# Mutating an antibody Fv against a Lentisphaerota acyl carrier protein

The target was an acyl carrier protein from Lentisphaerota.

Target sequence: MTREEIIAEINSIFVEQFELDPAELTAEKKIFDDLGLDSLDIVDLMIGLQRKFGIPLRQNEEIRKIVTLGDVYEFFVKLAKERPEFAANLKK

Starting Fv, numbered sequentially along each chain: VH: DVQLQESGPSLVKPSQTLSLTCSVTGDSISGQAWSWIRKFPGNRLEYMGFVVGTWFFFYNPSLKSRISITRDTSKNQYYLDLNSVTTEDTATYYCANLRNGYWGQGTLVTVSA VL: DIVLTQSPATLSVTPGNSVSLSCRASQSINEALHWYQQKSHESPRLLIKYASESISGIPSRFSGSGSGTDFTLSINSVETEDFGMYFCQQNKDFLTTFGGGTKLEIK

In silico complex, binder last:
């Protein structure tokens, strides 16, 4: 998958799961402060992603450093490079 | 009905590892976040961290080099390991599912020589 | 860390009267603020979630309000079983924090 395809899939999940306006999803938006999500919303997202793709994800310090939607994009782009099976499973 | 129950030693010596078990009944621990919280003498609460499965966890940065939270789905249990304890780790330890507001009864652990 | 400051530390009340407990956050936490009751030797009991959402099985005399940094738990017509500790908890980010508590005691 291309970078743009990964971003589009991530945005689709945010819109569906959190009922966010697609026009408001930009890289500089802060997950908690600008998008109004809390820590349980992120936990639910990660559980849903793991359940959907069946890929064991190993959390590391990078997840705790996520502040913006752009940080989420870069995390998944990196994951898709390191774990090609994840990119093959990430679809609507 | 979901119930959580802490178990483990009530007395631990300084420099040892504090190990606790949370047994969960009435629901599977799979697919949910499970937390440890402690209450110090004087009623101050400190969030220690959570685990989801083997792959998603968060640890309070004040504890990150000393703490490990793990689980065993076949026993429907999750665990706390806190390394290198001091008397400042004396507290009542709770296991909890914060999504639903479920807490165990708490277990007092005293760290003393 | 997001600091939660509860006031007052102790609140003495005659049963039948109403009270309000305050929780103030050091930065905006939107509505990610939850209220618990804890009596001696018991596990914490969730009273209110997300500032104002009721919990099944909790008496309607408990209600919550607020957003951003200022939050209030109200207890209408306090009953003798209501005495104990009350604390707030926030989960705006992964590092959950708790307030220092308000002790509700009989006057």
């Amino acid at each position: 998958m291309t970078r743009e395809e990964i971003i589009a899939e991530i945005n689709s999940i945010f819109v569906e799961q959190f009922e966010l306006d697609p026009a408001e999803l930009t890289a500089e938006k802060k997950i908690f402060d600008d998008l109004g999500l809390d820590s349980l919303d992120i936990v639910d997202l990660m559980i849903g992603l793991q359940r959907k793709f069946g890929i064991p994800l190993r959390q590391n310090e990078e997840i705790r450093k996520i502040v913006t939607l752009g940080d989420v994009y870069e995390f998944f782009v990196k994951l898709a490079k390191e774990r090609p099976e994840f990119a093959a499973n990430l679809k609507k | 009905d979901v119930q959580l129950q802490e178990s483990g030693p009530s007395l631990v010596k300084p420099s040892q590892t504090l190990s606790l078990t949370c047994s969960v009944t009435g629901d599977s621990i799979s697919g949910q976040a499970w937390s440890w919280i402690r209450k110090f003498p004087g009623n101050r609460l400190e969030y220690m961290g959570f685990v989801v499965g083997t792959w998603f966890f968060f640890y309070n940065p004040s504890l990150k080099s000393r703490i490990s939270i793990t689980r065993d789905t076949s026993k429907n249990q999750y665990y706390l390991d806190l390394n290198s304890v001091t008397t400042e780790d004396t507290a009542t330890y709770y296991c909890a599912n914060l999504r639903n507001g479920y807490w165990g009864q708490g277990t007092l652990v005293t760290v003393s020589a | 860390d997001i600091v939660l400051t509860q006031s007052p530390a102790t609140l003495s009340v005659t049963p039948g009267n109403s009270v309000s407990l305050s929780c103030r956050a050091s930065q905006s936490i939107n509505e990610a603020l939850h209220w618990y009751q804890q009596k001696s030797h018991e596990s914490p009991r969730l009273l209110i979630k997300y500032a104002s959402e009721s919990i099944s099985g909790i008496p309607s005399r408990f209600s919550g309000s607020g957003s951003g940094t200022d939050f209030t738990l109200s207890i209408n017509s306090v009953e003798t079983e209501d005495f104990g500790m009350y604390f707030c908890q926030q989960n705006k980010d992964f590092l959950t924090t708790f307030g220092g508590g308000t002790k509700l005691e009989i006057k």

All structures and binding effects here were computed, and only experiments could confirm them.

## CDR-H1 and CDR-H2

The first variant was VH A33L, in CDR-H1, where alanine only grazed the target's Val43. No real change in binding was predicted. Leucine packed against Val43, but VH Arg99 lost its hydrogen bond to the target's Leu40 backbone, possibly cancelling the gain.

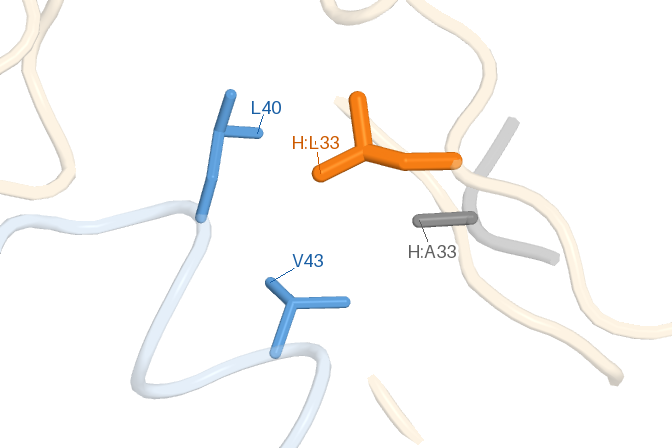
VH A33L beside target Leu40 and Val43, with the old side chain gray, the new one orange and the target's residues blue. Dashes in these pictures mark polar contacts in a single prediction; the text follows the consensus of the predictions, so the two can differ.

Next came VH A33M/F56M/F57T with VL T96M. In CDR-H2, Phe56 lay against target Val43, Met46, Gln59 and Ile63, and Phe57 packed and hydrogen-bonded with Gln59. VL Thr96 had no steady contact. The set was expected to be neutral. VH Met33 reached Leu40 and Val43, and VL Met96 brushed Ser39 and Leu40, but both CDR-H2 positions let go of Gln59, so gains and losses may have balanced.

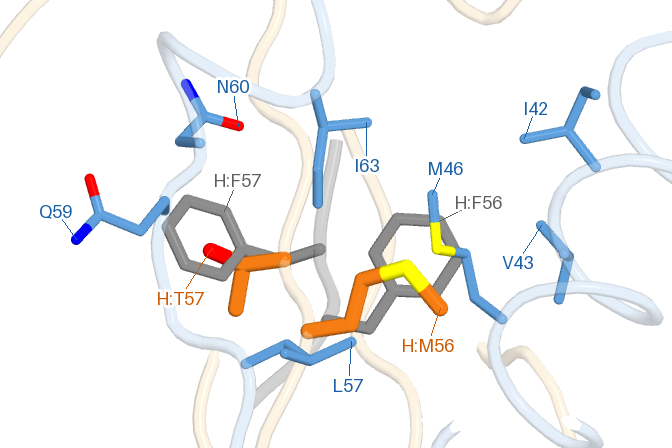
VH F56M/F57T with target residues including Val43, Met46, Gln59 and Ile63.

VH G31D replaced a CDR-H1 glycine that hardly reached the target's Ile47. This mutation was expected to help, and it was carried forward. Aspartate packed against Ile47, and in later models it also formed a salt bridge with target Arg51. A side chain probably filled empty space here while placing negative charge near a positive one.

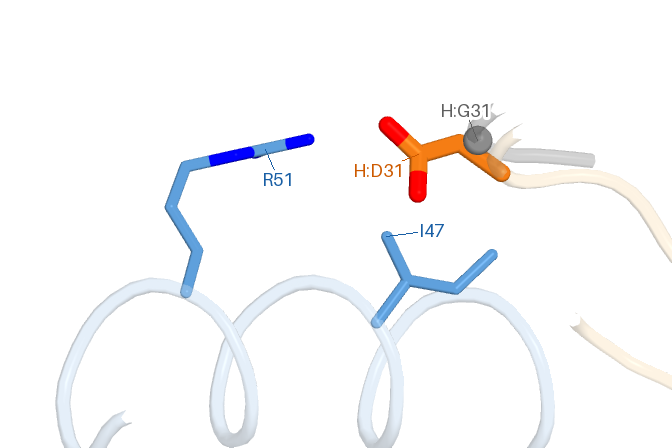
VH G31D near target Ile47 and Arg51.

## The VL loops and CDR-H2

VL N91T altered a CDR-L3 asparagine that rested on target Asp38 and hydrogen-bonded to Ser39. It was predicted to help and joined G31D in the best design so far. Threonine kept the backbone bonds to Ser39, hydrogen-bonded to Asp38 and packed on Leu40. Its hydroxyl and methyl groups likely suited these adjoining polar and greasy residues. VH Arg99 also gained a salt bridge to target Asp41 and VL Ala32 met Asp38, although VL Asp93 left Phe32.

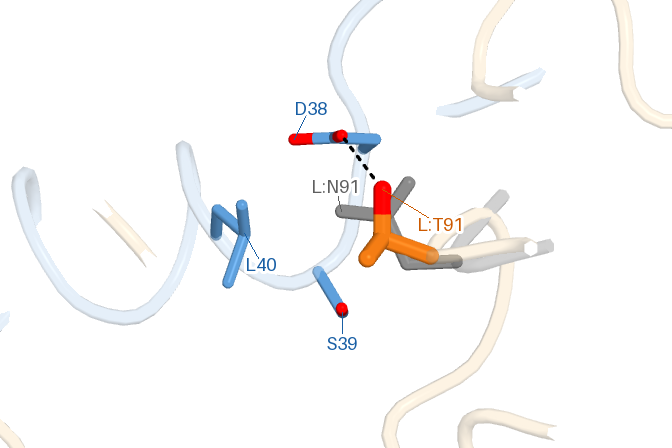
VL N91T with target Asp38, Ser39 and Leu40.

The following variant combined VH T54D/F56M/F57T with VL I55M. VH Thr54 and VL Ile55 had no steady contacts, Phe56 covered target Val43, Met46 and Ile63, and Phe57 lay on Gln59 and Asn60. Predicted binding stayed about level. Asp54 made a salt bridge with target Arg58, but Met56 retained only Met46, and neither Thr57 nor VL Met55 engaged the target. Lost packing may have offset the new charge pair.

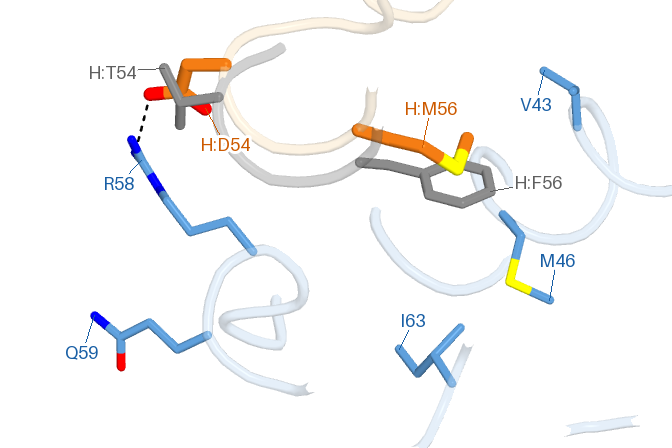
VH T54D/F56M with target Val43, Met46, Arg58, Gln59 and Ile63.

VL Y50T removed a CDR-L2 tyrosine that packed against the target's Asp38 and hydrogen-bonded to it. The change was expected neither to help nor to hurt. Threonine made no lasting contact, suggesting that the tyrosine was dispensable, perhaps because VL Thr91 also held Asp38.

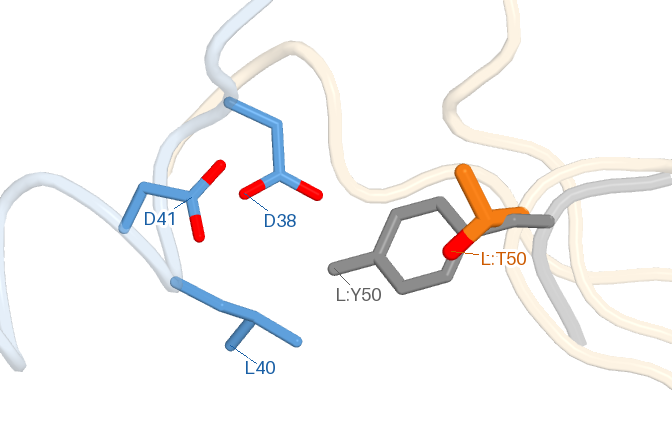
VL Y50T near target Asp38, Leu40 and Asp41.

VH T54D was then tested alone, again replacing a threonine with no steady partner. Little difference was predicted. This time aspartate only skimmed target Arg58, so the earlier salt bridge seemed to depend on its surroundings.

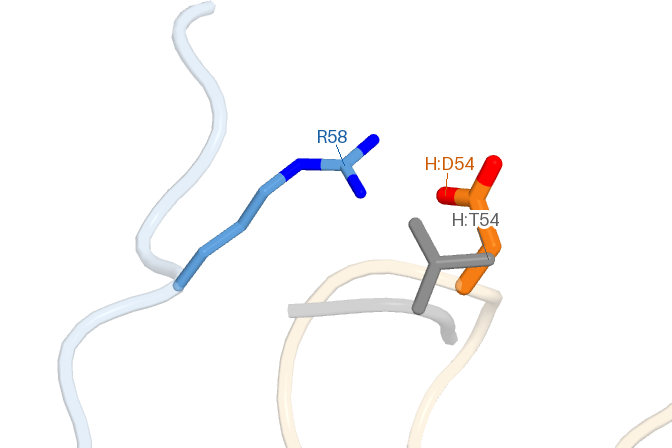
VH T54D near target Arg58.

## The VH loops facing target residues 40 to 64

VH A33Q returned to the alanine, which now lightly touched target Val43 and Ile47. Its expected effect was negligible. Glutamine packed on Val43, and VL Phe94 picked up target Arg64. As with leucine, reaching Val43 was apparently not enough.

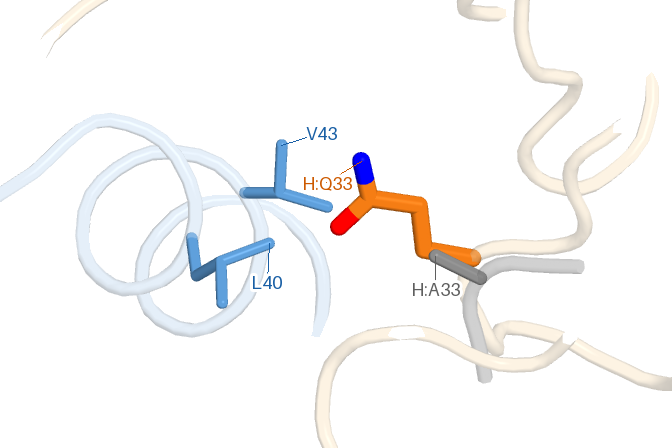
VH A33Q beside target Leu40 and Val43.

With VH F56N, a small polar residue replaced the ring covering target Val43, Met46 and Ile63. Binding was predicted to hold steady. Asparagine hydrogen-bonded to target Gln50, while neighboring VH Trp55 traded Ile47 and Gln50 for Arg58. These new contacts may have compensated for the missing ring.

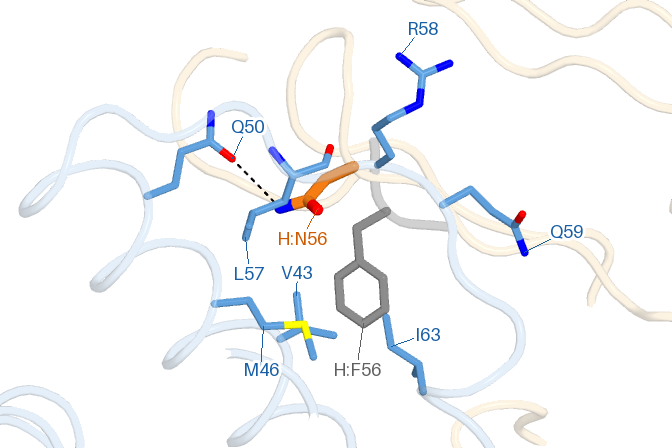
VH F56N with target residues including Val43, Met46, Gln50 and Ile63.

VH D31E lengthened the acid that paired with target Arg51. Neither benefit nor harm was expected. Glutamate kept the salt bridge, suggesting that charge mattered more than exact reach.

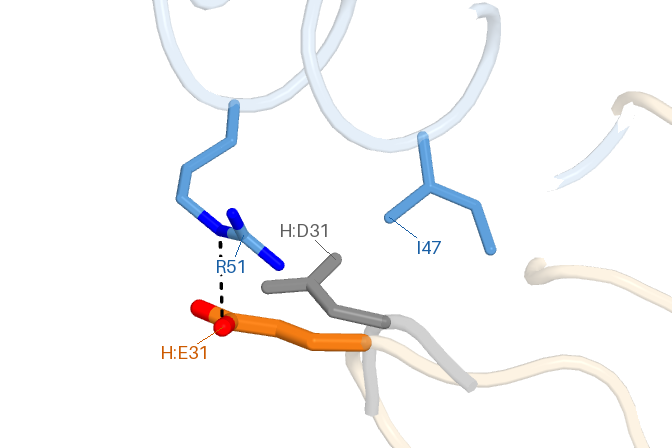
VH D31E near target Ile47 and Arg51.

VH F56Y added a hydroxyl to the ring lying on target Val43, Met46 and Ile63. The prediction hardly moved. Tyrosine exchanged Val43 for Gln59, and VH Phe57 regained its backbone hydrogen bond to Gln59, which looked like an even trade.

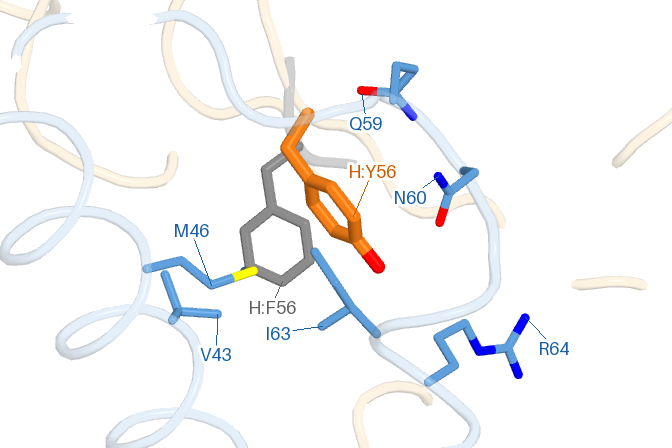
VH F56Y with target residues including Val43, Met46, Gln59 and Ile63.

VH F57L took away the ring resting on target Gln59 and Asn60. This too was expected to be neutral. Leucine made a backbone hydrogen bond to Asn60, an interaction that needs no aromatic side chain.

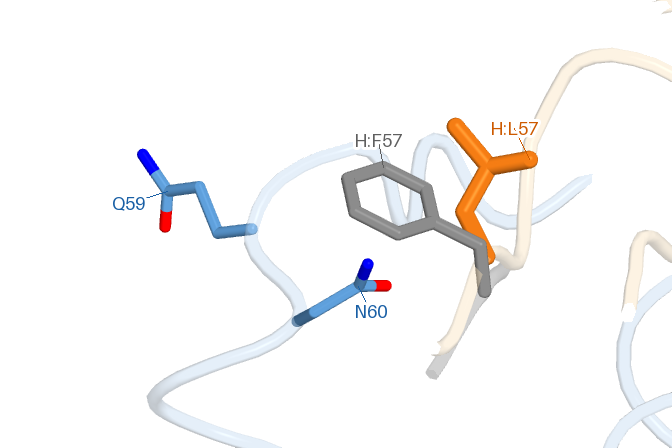
VH F57L beside target Gln59 and Asn60.

VH F57T put threonine in place of that same ring, and predicted binding remained similar. Threonine hydrogen-bonded to target Gln59, VH Trp55 gained Arg58 and VL Phe94 gained Arg64, but VH Phe56 slipped off Val43 and Met46. The loop seemed to have rearranged without net benefit.

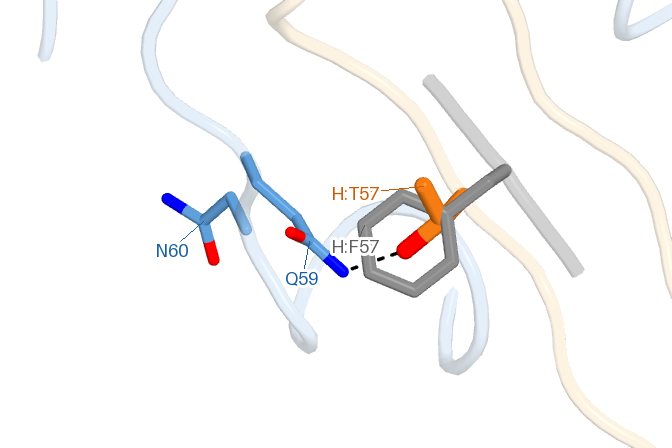
VH F57T beside target Gln59 and Asn60.

VH F50Y changed a CDR-H2 phenylalanine that sat against target Val43. No net effect was expected. Tyrosine kept that contact, and VL Asn30 and Phe94 gained target Asp33 and Arg64, respectively. However, VH Trp55 lost Met46 and Ile47, and VH Phe56 lost Val43, plausibly erasing any advantage.

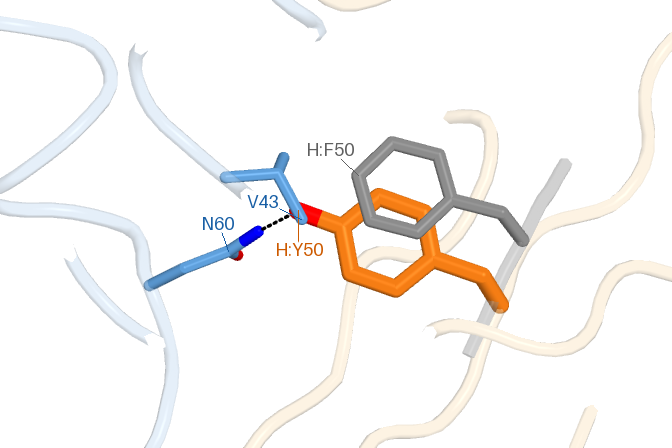
VH F50Y with target Val43 and Asn60.

In CDR-H3, VH L98Q replaced a leucine at the fringe of target Leu40. The variant was predicted to bind about as well as the best design so far. Glutamine packed on Leu40, VL Lys92 gained a backbone bond to Ser39, and VL Phe94 reached Arg64. As with A33L, though, VH Arg99 lost its bond to the Leu40 backbone, a possible offsetting cost.

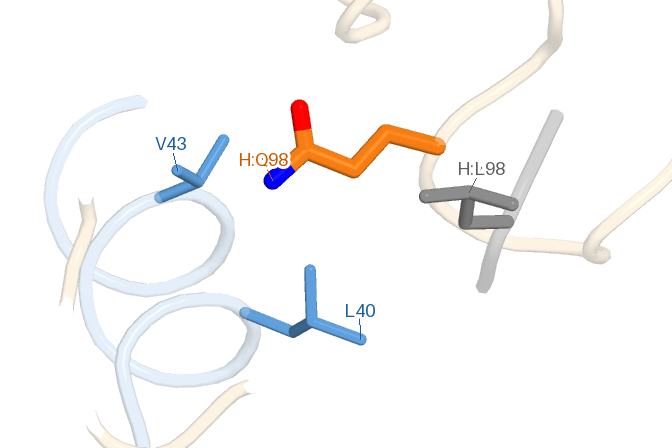
VH L98Q near target Leu40 and Val43.

## CDR-H2 and the target's Arg58 to Arg64 stretch

VH A33Q/T54D/F57T/F58E combined three earlier mutations with one at position 58. Beforehand, Ala33 grazed target Val43 and Ile47, Phe57 lay on Gln59 and Asn60, and neither Thr54 nor Phe58 had a steady contact. Together they were expected to help, and all four were kept.

Glu58 formed a salt bridge with target Arg64, and the Thr57 backbone hydrogen-bonded to the same arginine. Gln33 packed on Val43, while Asp54 brushed Arg58 and Gln59. Nearby packing shifted, with VH Val52 taking over Val43 from VH Phe50. The new charge pair was a plausible cause, since the other three mutations had each been neutral alone. F58E was never tested by itself, however, so the credit belonged to the combination.

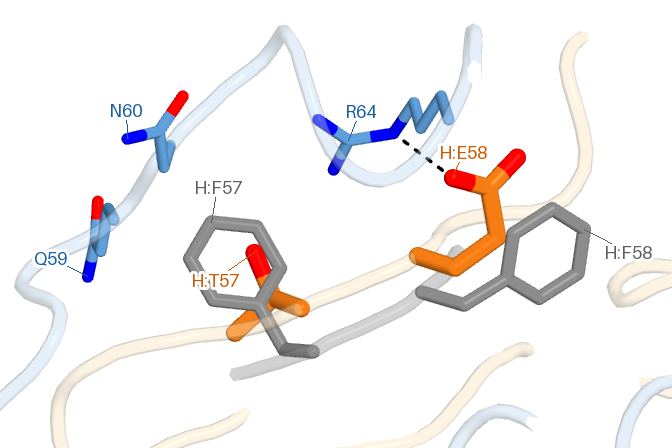
VH F57T/F58E with target Gln59, Asn60 and Arg64.

VH T57W put a large ring in place of the threonine whose backbone held target Arg64. It was expected to make little difference. The backbone bond moved to Asn60, and VL Lys92 lost its backbone bond to Ser39. The ring gained no steady packing, consistent with a position that tolerated many side chains.

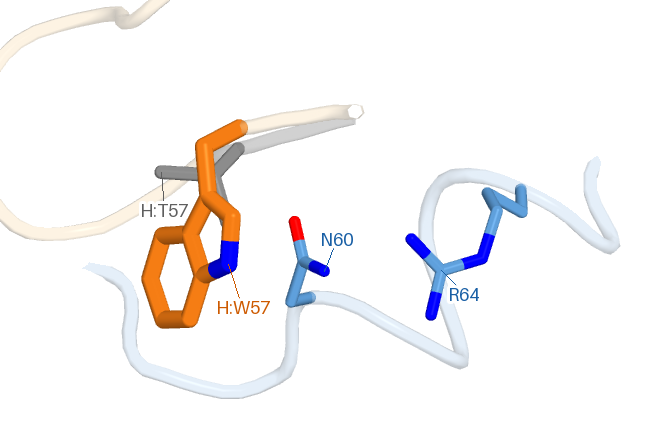
VH T57W near target Asn60 and Arg64.

## What this target wants from a binder

The best design overall carried VH G31D/A33Q/T54D/F57T/F58E and VL N91T. It was predicted to bind far better than the starting Fv, with moderate confidence in the modelled interface.

Final sequence: VH: DVQLQESGPSLVKPSQTLSLTCSVTGDSISDQQWSWIRKFPGNRLEYMGFVVGDWFTEYNPSLKSRISITRDTSKNQYYLDLNSVTTEDTATYYCANLRNGYWGQGTLVTVSA VL: DIVLTQSPATLSVTPGNSVSLSCRASQSINEALHWYQQKSHESPRLLIKYASESISGIPSRFSGSGSGTDFTLSINSVETEDFGMYFCQQTKDFLTTFGGGTKLEIK

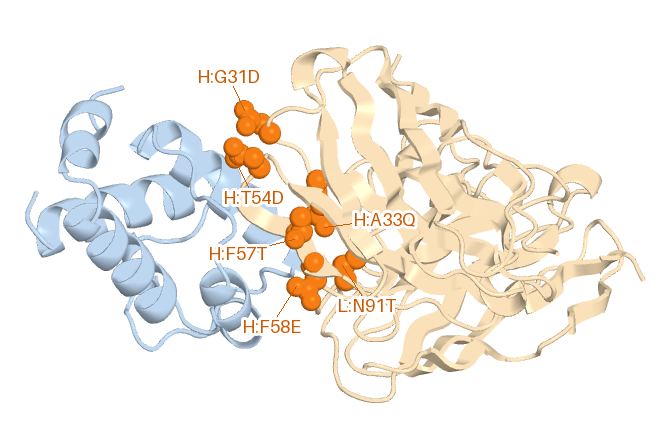
The whole final complex, with the target pale blue, the binder pale orange and side chains that differ from the start as orange spheres.

The predictions favored a hydrophobic center with matched charges around it. VH Val52, Trp55 and Phe56, together with VL Phe94, covered the target's Ile42, Val43, Met46, Ile47 and Ile63. At the edges, the models favored an acid of either length at VH 31 facing Arg51 and, within a combination, glutamate at VH 58 facing Arg64. VH Arg99 supplied the positive partner for target Asp41 and Asp44. At the target's Asp38 to Leu40 segment, the preference was for a compact threonine at VL 91, with CDR-L3 backbone bonds to Ser39.

No variant was clearly expected to hurt, so the cautions concern unproductive changes. The predictions gave little reason to enlarge VH 33 alone, to swap side chains singly at VH 56 or 57, or to add contacts that cost existing ones, such as the bond from VH Arg99 to the target's Leu40 backbone.